Reshaping an antibody Fv against a bacterial PqqD family protein

The starting design is an antibody Fv set against a bacterial PqqD family protein, possibly a single domain of it. Residues are numbered sequentially along each chain, not by an antibody scheme.

Target: MAERTQPNKICRPREDLGIERIEDDLLILDKRNQKVHQLNTTASVIWANIIAGQETDGIVREIVETFDISPEVASQDVTRIVDEFCALGLLENPAEHSNH

Starting design: VH: EVQLVESGGGLIQPGGSLRLSCAASGLTLSDYSMHWVRQAPGKGLEWVSVLLKKGNARYADSVKGRFTISRNNSKNTLYLQMNSLRAEDTAIYYCARYSSSGLDSWGQGTLVTVSS VL: DIQMTQSPSSVSASVGDRVTITCRASQGIYKLVAWYQQKPGKAPQLLIYAASNLQSGVPPRFSGSGSGTDFTLTITSLQPEDFASYYCQQDFSPLRLTFGGGTKVEIK

Backbone model:
């Protein structure tokens, strides 16, 4: 039976990424995988807050204030987008030891 | 040629209200994030507010709840509604366009003086 | 908020001098810094974006460098028209810009 240890912990950003800004959006340059990711404005705000060391609850609060949406919708968006960052290999998962 | 022209500044008593306008030509305001930046006499630049392309707004903590940024797309004009004005709001107010390369177009500024 | 600490606050220099202005961000911001020039009585003008790219029409004696938290604006041969105030600005957060305190460059 698996135990949950730290469900709201954010993966660490990779240190080898390049970042550019295009208007309101961020562009992530992933040299390792030879890919470029253009983030929409919501994802850009989430990424910037992850780099600033914010926890999930702080990121959700920022999204609620910025986009004037409910905390429930913001929480769902943050979770989905953070999971996409991890799936794309842009974040290193500090919980690698917890998924057995 | 891109031009941004601010107007509506003037002398106002504390607690008063004032609306600044920024008329744009040579660009469509709704294609860009638009900013207000102010500069108190003899001081540096202070960011005040942004209106994103989609109409979302953010404000500096010093003006949140008192100032409202908006635009009228048919008039191609950006506004800053300033309520409950204080002496520390005295400044030249600039509107500026953000592009992919920063705040690359600025108006000439309009002076707001808040004094008894 | 990302604080931008700019130094020096002023510098006196002669025409032809090399002038260096520094700016430090309170957190890593990659290369996302802009530099502005403001002549007395005028609006600011964009000089440099993304740390090192010159805006169109900016003379090549201006250059920018830096990454992470430490950034530099350099004027390699000061001209009379460069007498102005200079501001760095963090460009990492699209929703909240922050400026450095400014550097006034005065001709000796």
């Amino acid at each position: 039976m698996a135990e949950r240890t730290q469900p709201n912990k954010i993966c660490r950003p990779r240190e080898d990424l390049g970042i550019e800004r295009i208007e309101d959006d961020l562009l992530i340059l992933d040299k390792r995988n030879q890919k470029v990711h253009q983030l929409n404005t919501t994802a850009s705000v989430i990424w910037a807050n992850i780099i600033a060391g914010q926890e999930t609850d702080g990121i959700v609060r920022e999204i609620v204030e910025t986009f004037d949406i409910s905390p429930e919708v913001a929480s769902q968006d943050v979770t989905r987008i953070v999971d996409e960052f991890c799936a794309l290999g842009l974040l290193e998962n500090p919980a690698e030891h917890s998924n057995h | 040629e891109v031009q941004l022209v601010e107007s509506g500044g003037g002398l106002i008593q504390p607690g008063g209200s004032l609306r600044l306008s920024c008329a744009a030509s040579g660009l469509t305001l709704s294609d860009y994030s638009m900013h207000w930046v102010r500069q108190a006499p003899g001081k540096g630049l202070e960011w005040v507010s942004v209106l994103l392309k989609k109409g979302n707004a953010r404000y500096a903590d010093s003006v949140k709840g008192r100032f409202t940024i908006s635009r009228n797309n048919s008039k191609n004009t950006l506004y800053l509604q300033m309520n409950s004005l204080r002496a520390e709001d005295t400044a030249i107010y600039y509107c500026a366009r953000y592009s992919s390369s920063g705040l690359d177009s600025w108006g000439q500024g309009t002076l707001v003086t808040v004094s008894s | 908020d990302i604080q931008m600490t700019q130094s020096p606050s002023s510098v006196s220099a002669s025409v032809g001098d090399r002038v260096t202005i520094t700016c430090r961000a309170s957190q890593g911001i990659y290369k996302l810094v802009a530099w502005y020039q403001q002549k007395p009585g005028k609006a600011p003008q964009l000089l440099i974006y993304a740390a090192s790219n010159l805006q169109s029409g900016v003379p090549p004696r201006f250059s920018g460098s830096g990454s992470g938290t430490d950034f530099t604006l350099t004027i390699t041969s000061l001209q009379p028209e460069d007498f102005a105030s200079y501001y760095c600005q963090q460009d990492f957060s699209p929703l909240r810009l922050t400026f450095g305190g400014g550097t006034k460059v005065e001709i000796k």

The Fv meets both the target's I19–D24 strand and loop and its helices. Heavy-chain S33, K53 and Y98 engage target D24, E23 and R21 respectively, while heavy-chain R58 pairs with target E62 and E65. Light-chain D91 forms a salt bridge with target R21, and light-chain Y30, F92 and L95 cover a largely nonpolar surface that includes target I19, V45, A48 and I51. All structures and binding changes here are computed predictions, not observations. Each mutant is made from, and compared with, the baseline, the best design so far.

1. What does light-chain P94→Y/L95→R do in CDR-L3? Predicted affinity decreases. The tyrosine keeps proline's contact with target D24 and adds T41, V45 and T66. The arginine gives up leucine's contacts with target V45 and T66 for a salt bridge to D24 and a hydrogen bond to the E23 backbone, but lies near the like-charged R21. Heavy-chain S33 and Y98 also lose their hydrogen bonds to the target. Repulsion may contribute, though the substitutions cannot be judged separately.

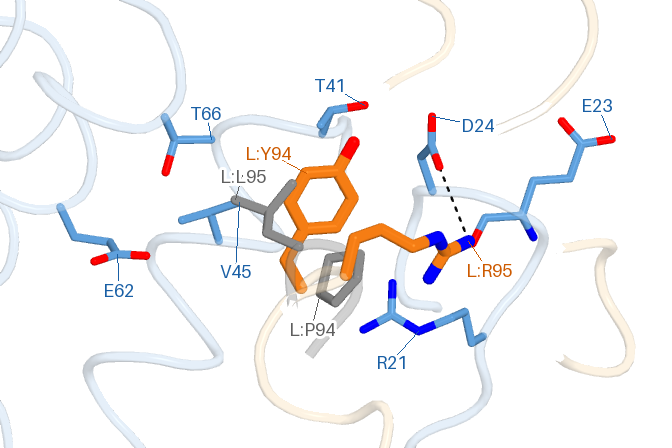
Light-chain P94→Y/L95→R near target R21, D24, V45 and T66, with old side chains gray, new ones orange and target residues blue. Dashes in these pictures mark polar contacts in a single prediction; the discussion ignores those that don't recur across predictions.

2. How does light-chain L95→Y fare alone? It is predicted to be deleterious. Tyrosine still touches target V45 and hydrogen-bonds to N49, but loses T66. Leucine probably fits between these helical residues better than a long, flat ring does.

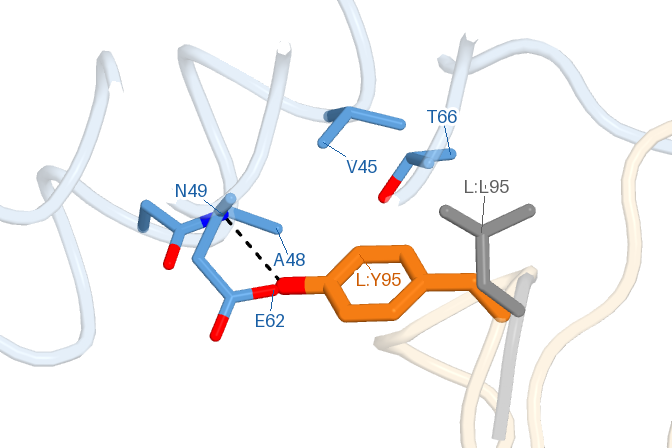
Light-chain L95→Y with target V45, N49 and T66.

3. What follows from heavy-chain Y98→H in CDR-H3? Predicted affinity is essentially unchanged. Histidine, also a ring that can hydrogen-bond, preserves the bond and contact with target R21 but no longer touches E23. Meanwhile heavy-chain S100 bonds to the target's E23 backbone and light-chain L95 reaches target E62, perhaps offsetting the loss. The baseline keeps tyrosine.

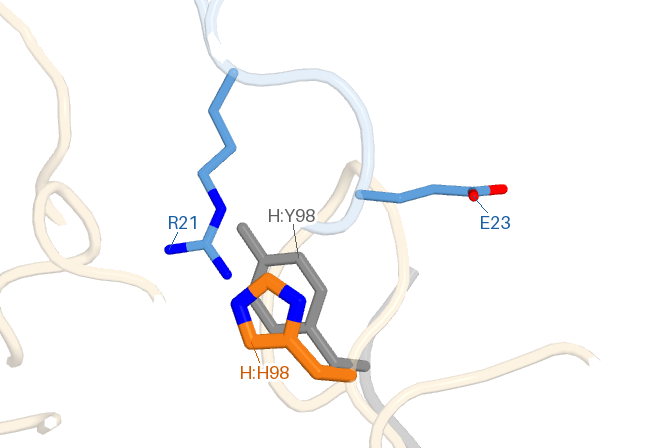
Heavy-chain Y98→H beside target R21 and E23.

4. What is the effect of light-chain D91→L in CDR-L3? The modelled interface deteriorates severely, and the Fv can no longer be placed reliably. Aspartate held target R21 through a salt bridge and a backbone hydrogen bond. Leucine is similar in size but uncharged, so the arginine is plausibly left without a partner.

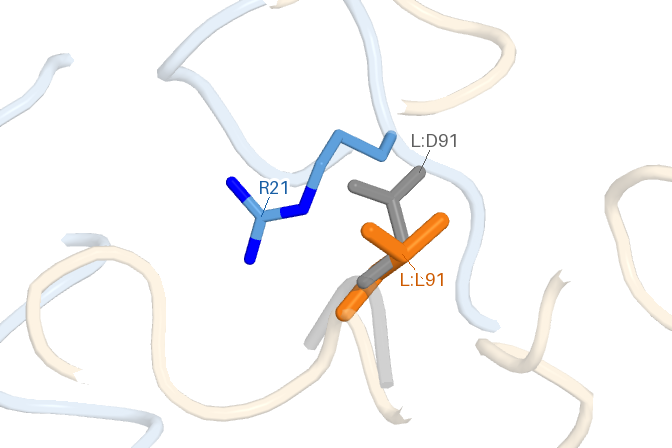
Light-chain D91→L beside target R21.

5. And light-chain P94→I? Predicted affinity increases. Proline touched only target D24, whereas isoleucine also lies against R21. The light-chain F92 backbone gains a hydrogen bond to target R21, although the bond from heavy-chain Y98 and the salt bridge from light-chain D91 drop out. The added nonpolar contact, or a backbone freed from proline's ring, may outweigh those losses. This mutant becomes the baseline.

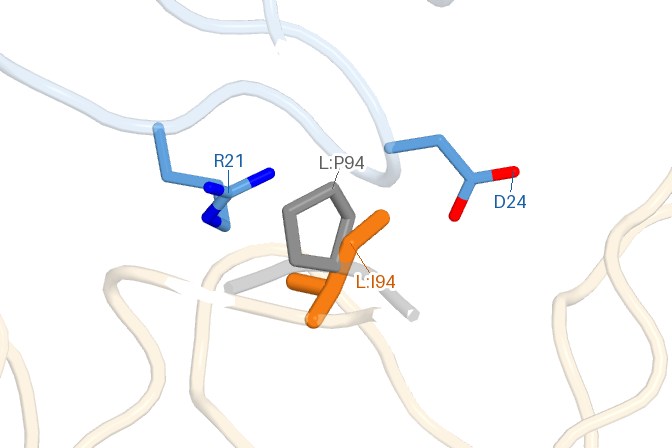
Light-chain P94→I with target R21 and D24.

6. What happens with heavy-chain L52→N/light-chain Y30→I? Predicted affinity falls steeply, leaving no dependable binding arrangement. The leucine, in CDR-H2, only grazed target D24 and T41, while the tyrosine, in CDR-L1, rested against target I19 and I51. Losing the broad ring is a plausible cause, but the asparagine could also be responsible.

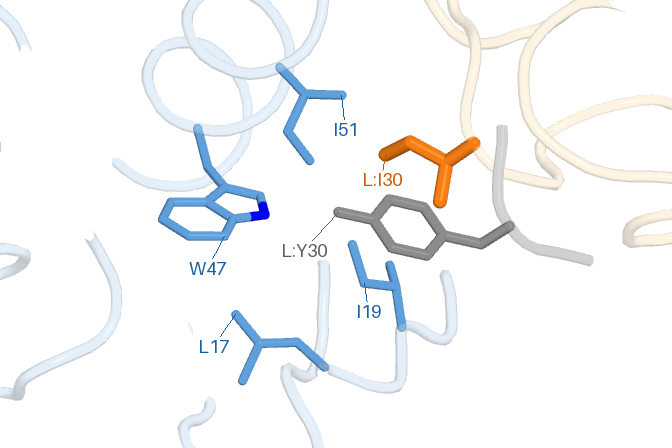
Light-chain Y30→I with target L17, I19, W47 and I51.

7. Where does light-chain I94→W lead? It is predicted to be neutral. Tryptophan retains target R21 and D24 and extends to L26, S44 and V45. The light-chain D91 salt bridge returns as the light-chain F92 backbone bond disappears. There appears to be room for a large ring, but the wider contact brings no net gain, and isoleucine stays.

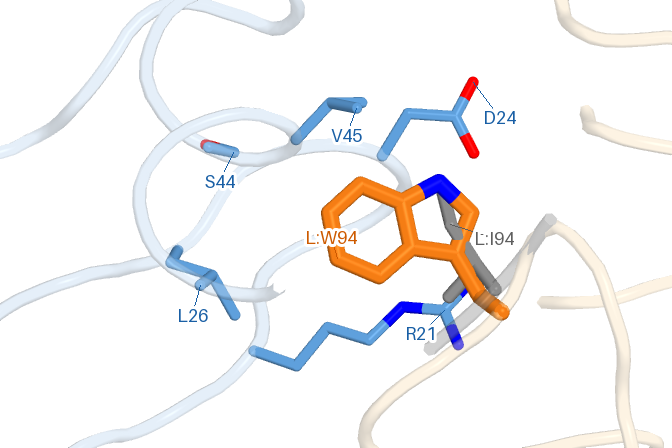
Light-chain I94→W among target R21, D24, L26, S44 and V45.

8. What comes of heavy-chain N56→W/light-chain F92→Q? The modelled interface deteriorates. In CDR-H2, tryptophan keeps target F67 and touches T41 and T66, but loses asparagine's hydrogen bond to the T66 backbone. In CDR-L3, glutamine keeps target I51, trades nonpolar contact with A48 for a bond to its backbone, and drops the bond to R21. Despite some gains elsewhere, either the lost backbone bonds or a polar group on a nonpolar patch could explain the decline.

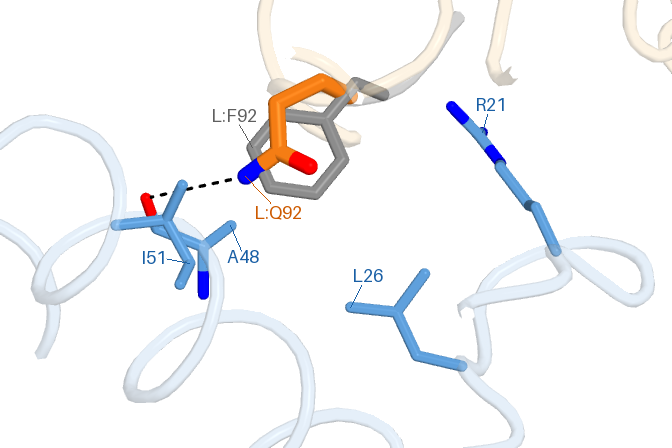
Light-chain F92→Q with target R21, L26, A48 and I51.

9. How does heavy-chain Y98→L/light-chain R96→K compare? The pair is predicted to be beneficial. Leucine stays against target R21 and releases E23. Heavy-chain S99 now bonds through its backbone to target R21, and heavy-chain S100 bonds to the target's E23 backbone. Light-chain D91 gains close contact with target R21, while light-chain F92 loses its backbone bond there. The smaller side chain may let CDR-H3 settle closer. Neither residue at light-chain 96 touches the target consistently, but an indirect effect remains possible. Both substitutions enter the baseline.

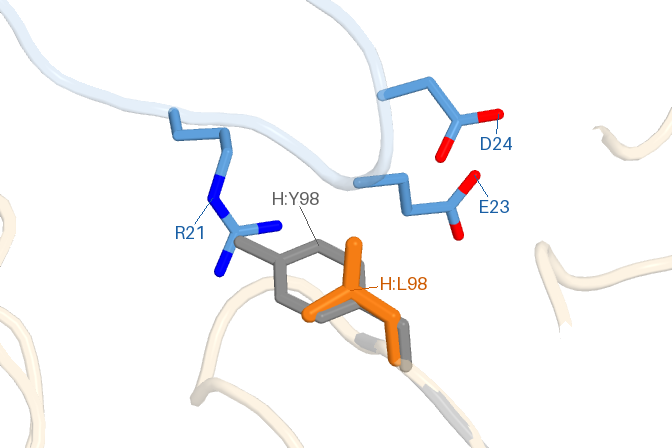
Heavy-chain Y98→L near target R21, E23 and D24.

10. What about heavy-chain L98→V? Predicted affinity decreases sharply. Valine touches target E23 instead of R21. The hydrogen bonds from heavy-chain S99 and S100 vanish, as does a salt bridge between light-chain D91 and target R21, and new contacts from light-chain I94 do not compensate. Tyrosine, histidine and leucine all reached the arginine, so valine is probably too short.

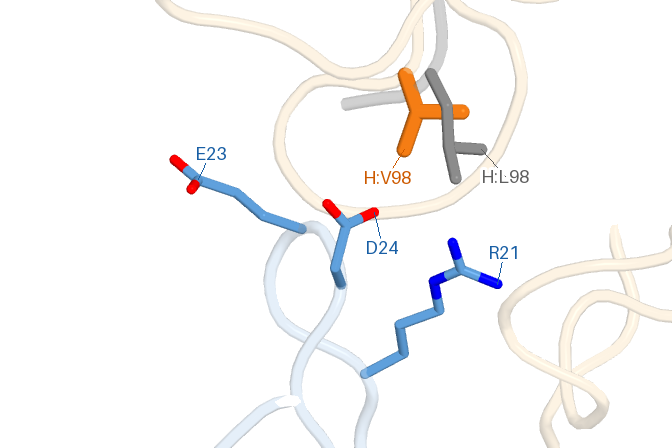
Heavy-chain L98→V near target R21, E23 and D24.

11. What does light-chain L32→Y/I94→S bring? It is predicted to be strongly deleterious, with no trustworthy complex emerging. The leucine, in CDR-L1, lay against target E20 and R21, and the isoleucine against D24. Tyrosine might crowd the strand, or serine might cover too little of the loop; this mutant cannot distinguish the two.

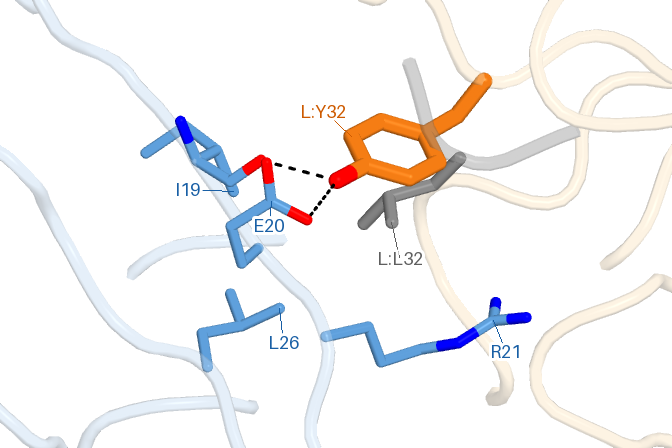
Light-chain L32→Y with target I19, E20, R21 and L26.

12. What results from heavy-chain N56→D/S100→A? The modelled interface deteriorates so much that the Fv's position becomes uncertain. Asparagine bonded to the target's T66 backbone and touched F67, and serine bonded to its E23 backbone. Neither replacement side chain normally donates a hydrogen bond, and aspartate adds negative charge near an acidic helix. Either substitution could be costly.

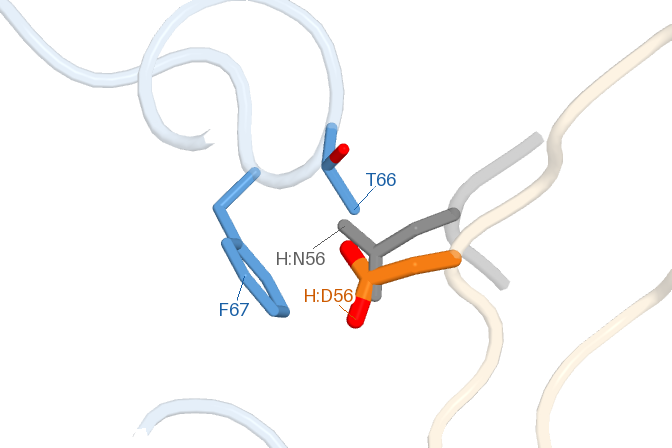
Heavy-chain N56→D beside target T66 and F67.

13. How does light-chain I94→A perform? Predicted affinity drops markedly. Isoleucine sat against target D24, which alanine only brushes. Since isoleucine and tryptophan fared alike, this position seems to need enough bulk to meet the target loop.

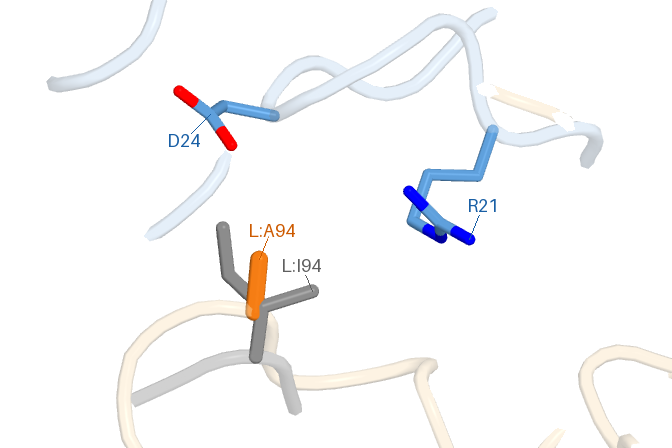
Light-chain I94→A with target R21 and D24.

14. What does heavy-chain R58→I do in CDR-H2? A large decrease in affinity is predicted. Arginine formed salt bridges with target E62 and E65 and a hydrogen bond with T66. Isoleucine retains only nonpolar contact with T66, which suggests that this acidic helix face favors a long, positive side chain.

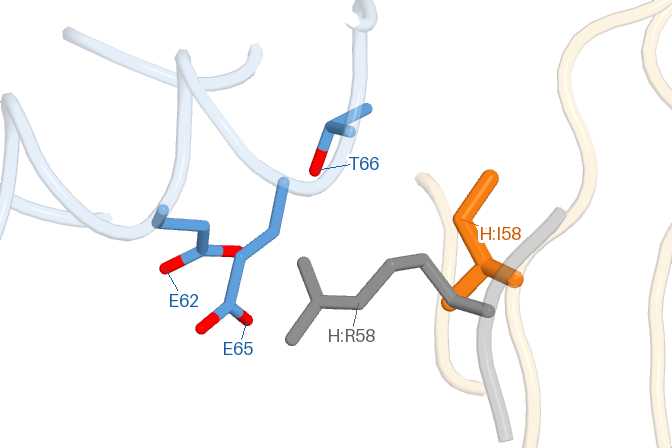
Heavy-chain R58→I facing target E62, E65 and T66.

15. What is the outcome of light-chain F92→I? The modelled interface improves. Isoleucine keeps target L26 and I51 while giving up W47 and A48. Light-chain Y30 gains target E15 and a hydrogen bond to the R14 backbone, and light-chain framework residue I2 reaches target A52. Light-chain L32 and D91 lose some contact with target R21, and heavy-chain K64 loses a salt bridge to target E65. A more compact nonpolar residue may allow the neighboring light chain to seat better. The substitution joins the baseline.

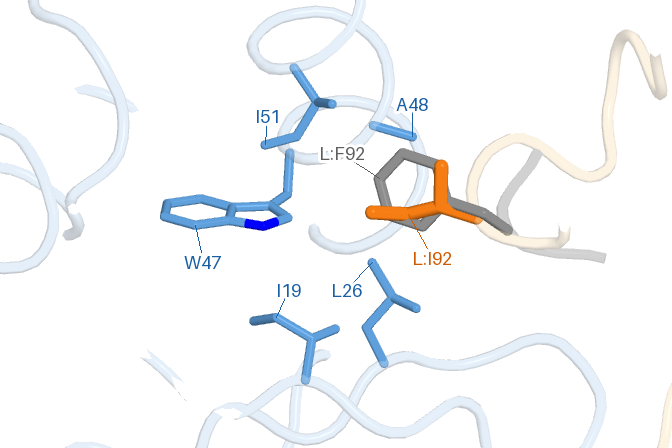
Light-chain F92→I among target L26, W47, A48 and I51.

16. And light-chain S93→D in CDR-L3? Predicted affinity holds about level. Aspartate makes fuller contact with target A48 than serine did, and heavy-chain K64 regains its salt bridge to target E65. The new charge finds no partner on the target, which may be why little changes. The baseline keeps serine.

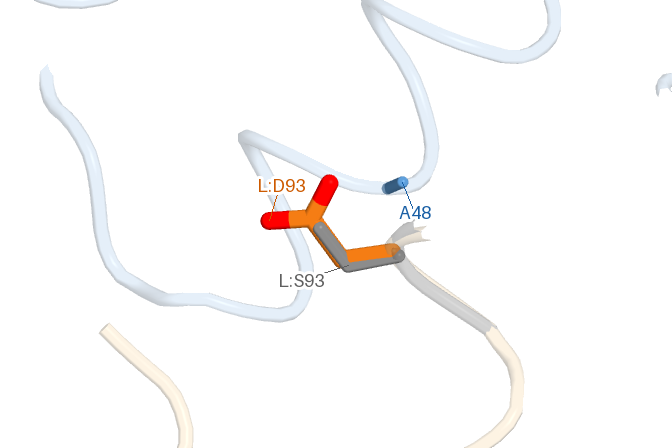
Light-chain S93→D beside target A48.

17. What happens with heavy-chain R58→L/S99→W? The combination is predicted to be deleterious. Leucine touches target E65 but forfeits both salt bridges. Tryptophan makes no lasting target contact, and serine's backbone bond to R21 is gone. Heavy-chain L98 and light-chain I92 also lose target R21 and L26, respectively. Heavy-chain K64 pairs with target E65, perhaps softening the loss of arginine. The result agrees with mutant 14, though the tryptophan may share the blame.

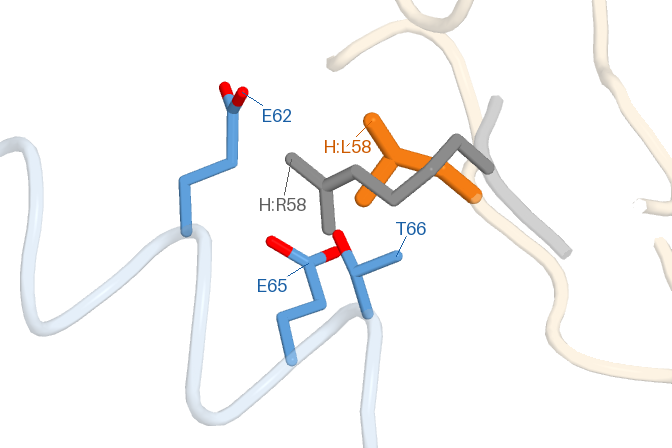
Heavy-chain R58→L facing target E62, E65 and T66.

The best design is mutant 15, which carries heavy-chain Y98→L and light-chain F92→I/P94→I/R96→K. Its predicted affinity is far higher than that of the starting design, and its interface is modelled with confidence.

Final design: VH: EVQLVESGGGLIQPGGSLRLSCAASGLTLSDYSMHWVRQAPGKGLEWVSVLLKKGNARYADSVKGRFTISRNNSKNTLYLQMNSLRAEDTAIYYCARLSSSGLDSWGQGTLVTVSS VL: DIQMTQSPSSVSASVGDRVTITCRASQGIYKLVAWYQQKPGKAPQLLIYAASNLQSGVPPRFSGSGSGTDFTLTITSLQPEDFASYYCQQDISILKLTFGGGTKVEIK

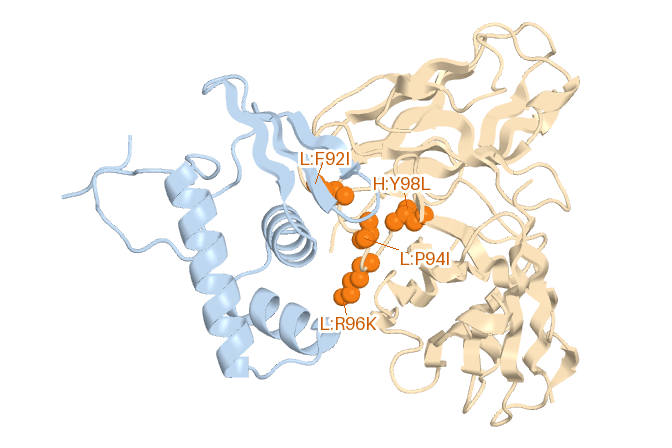
The whole final complex, with the target pale blue, the binder pale orange and side chains that differ from the start as orange spheres.

The predictions favor a binder that surrounds target R21 and the adjoining loop. That means an acidic residue at light-chain 91, a side chain long enough to reach the arginine at heavy-chain 98, and nonpolar bulk at light-chain 94, where isoleucine suffices. On the helices, they favor arginine at heavy-chain 58 for target E62 and E65, leucine at light-chain 95 for target V45 and T66, and a compact hydrophobe at light-chain 92 against target I51 and nearby L26. Light-chain Y30 and the hydrogen-bonding heavy-chain N56, S99 and S100 look worth keeping, though they were changed only in pairs. The predictions argue against removing the charges at light-chain 91 or heavy-chain 58, shrinking light-chain 94 to alanine or heavy-chain 98 to valine, and adding large rings merely to touch more of the target.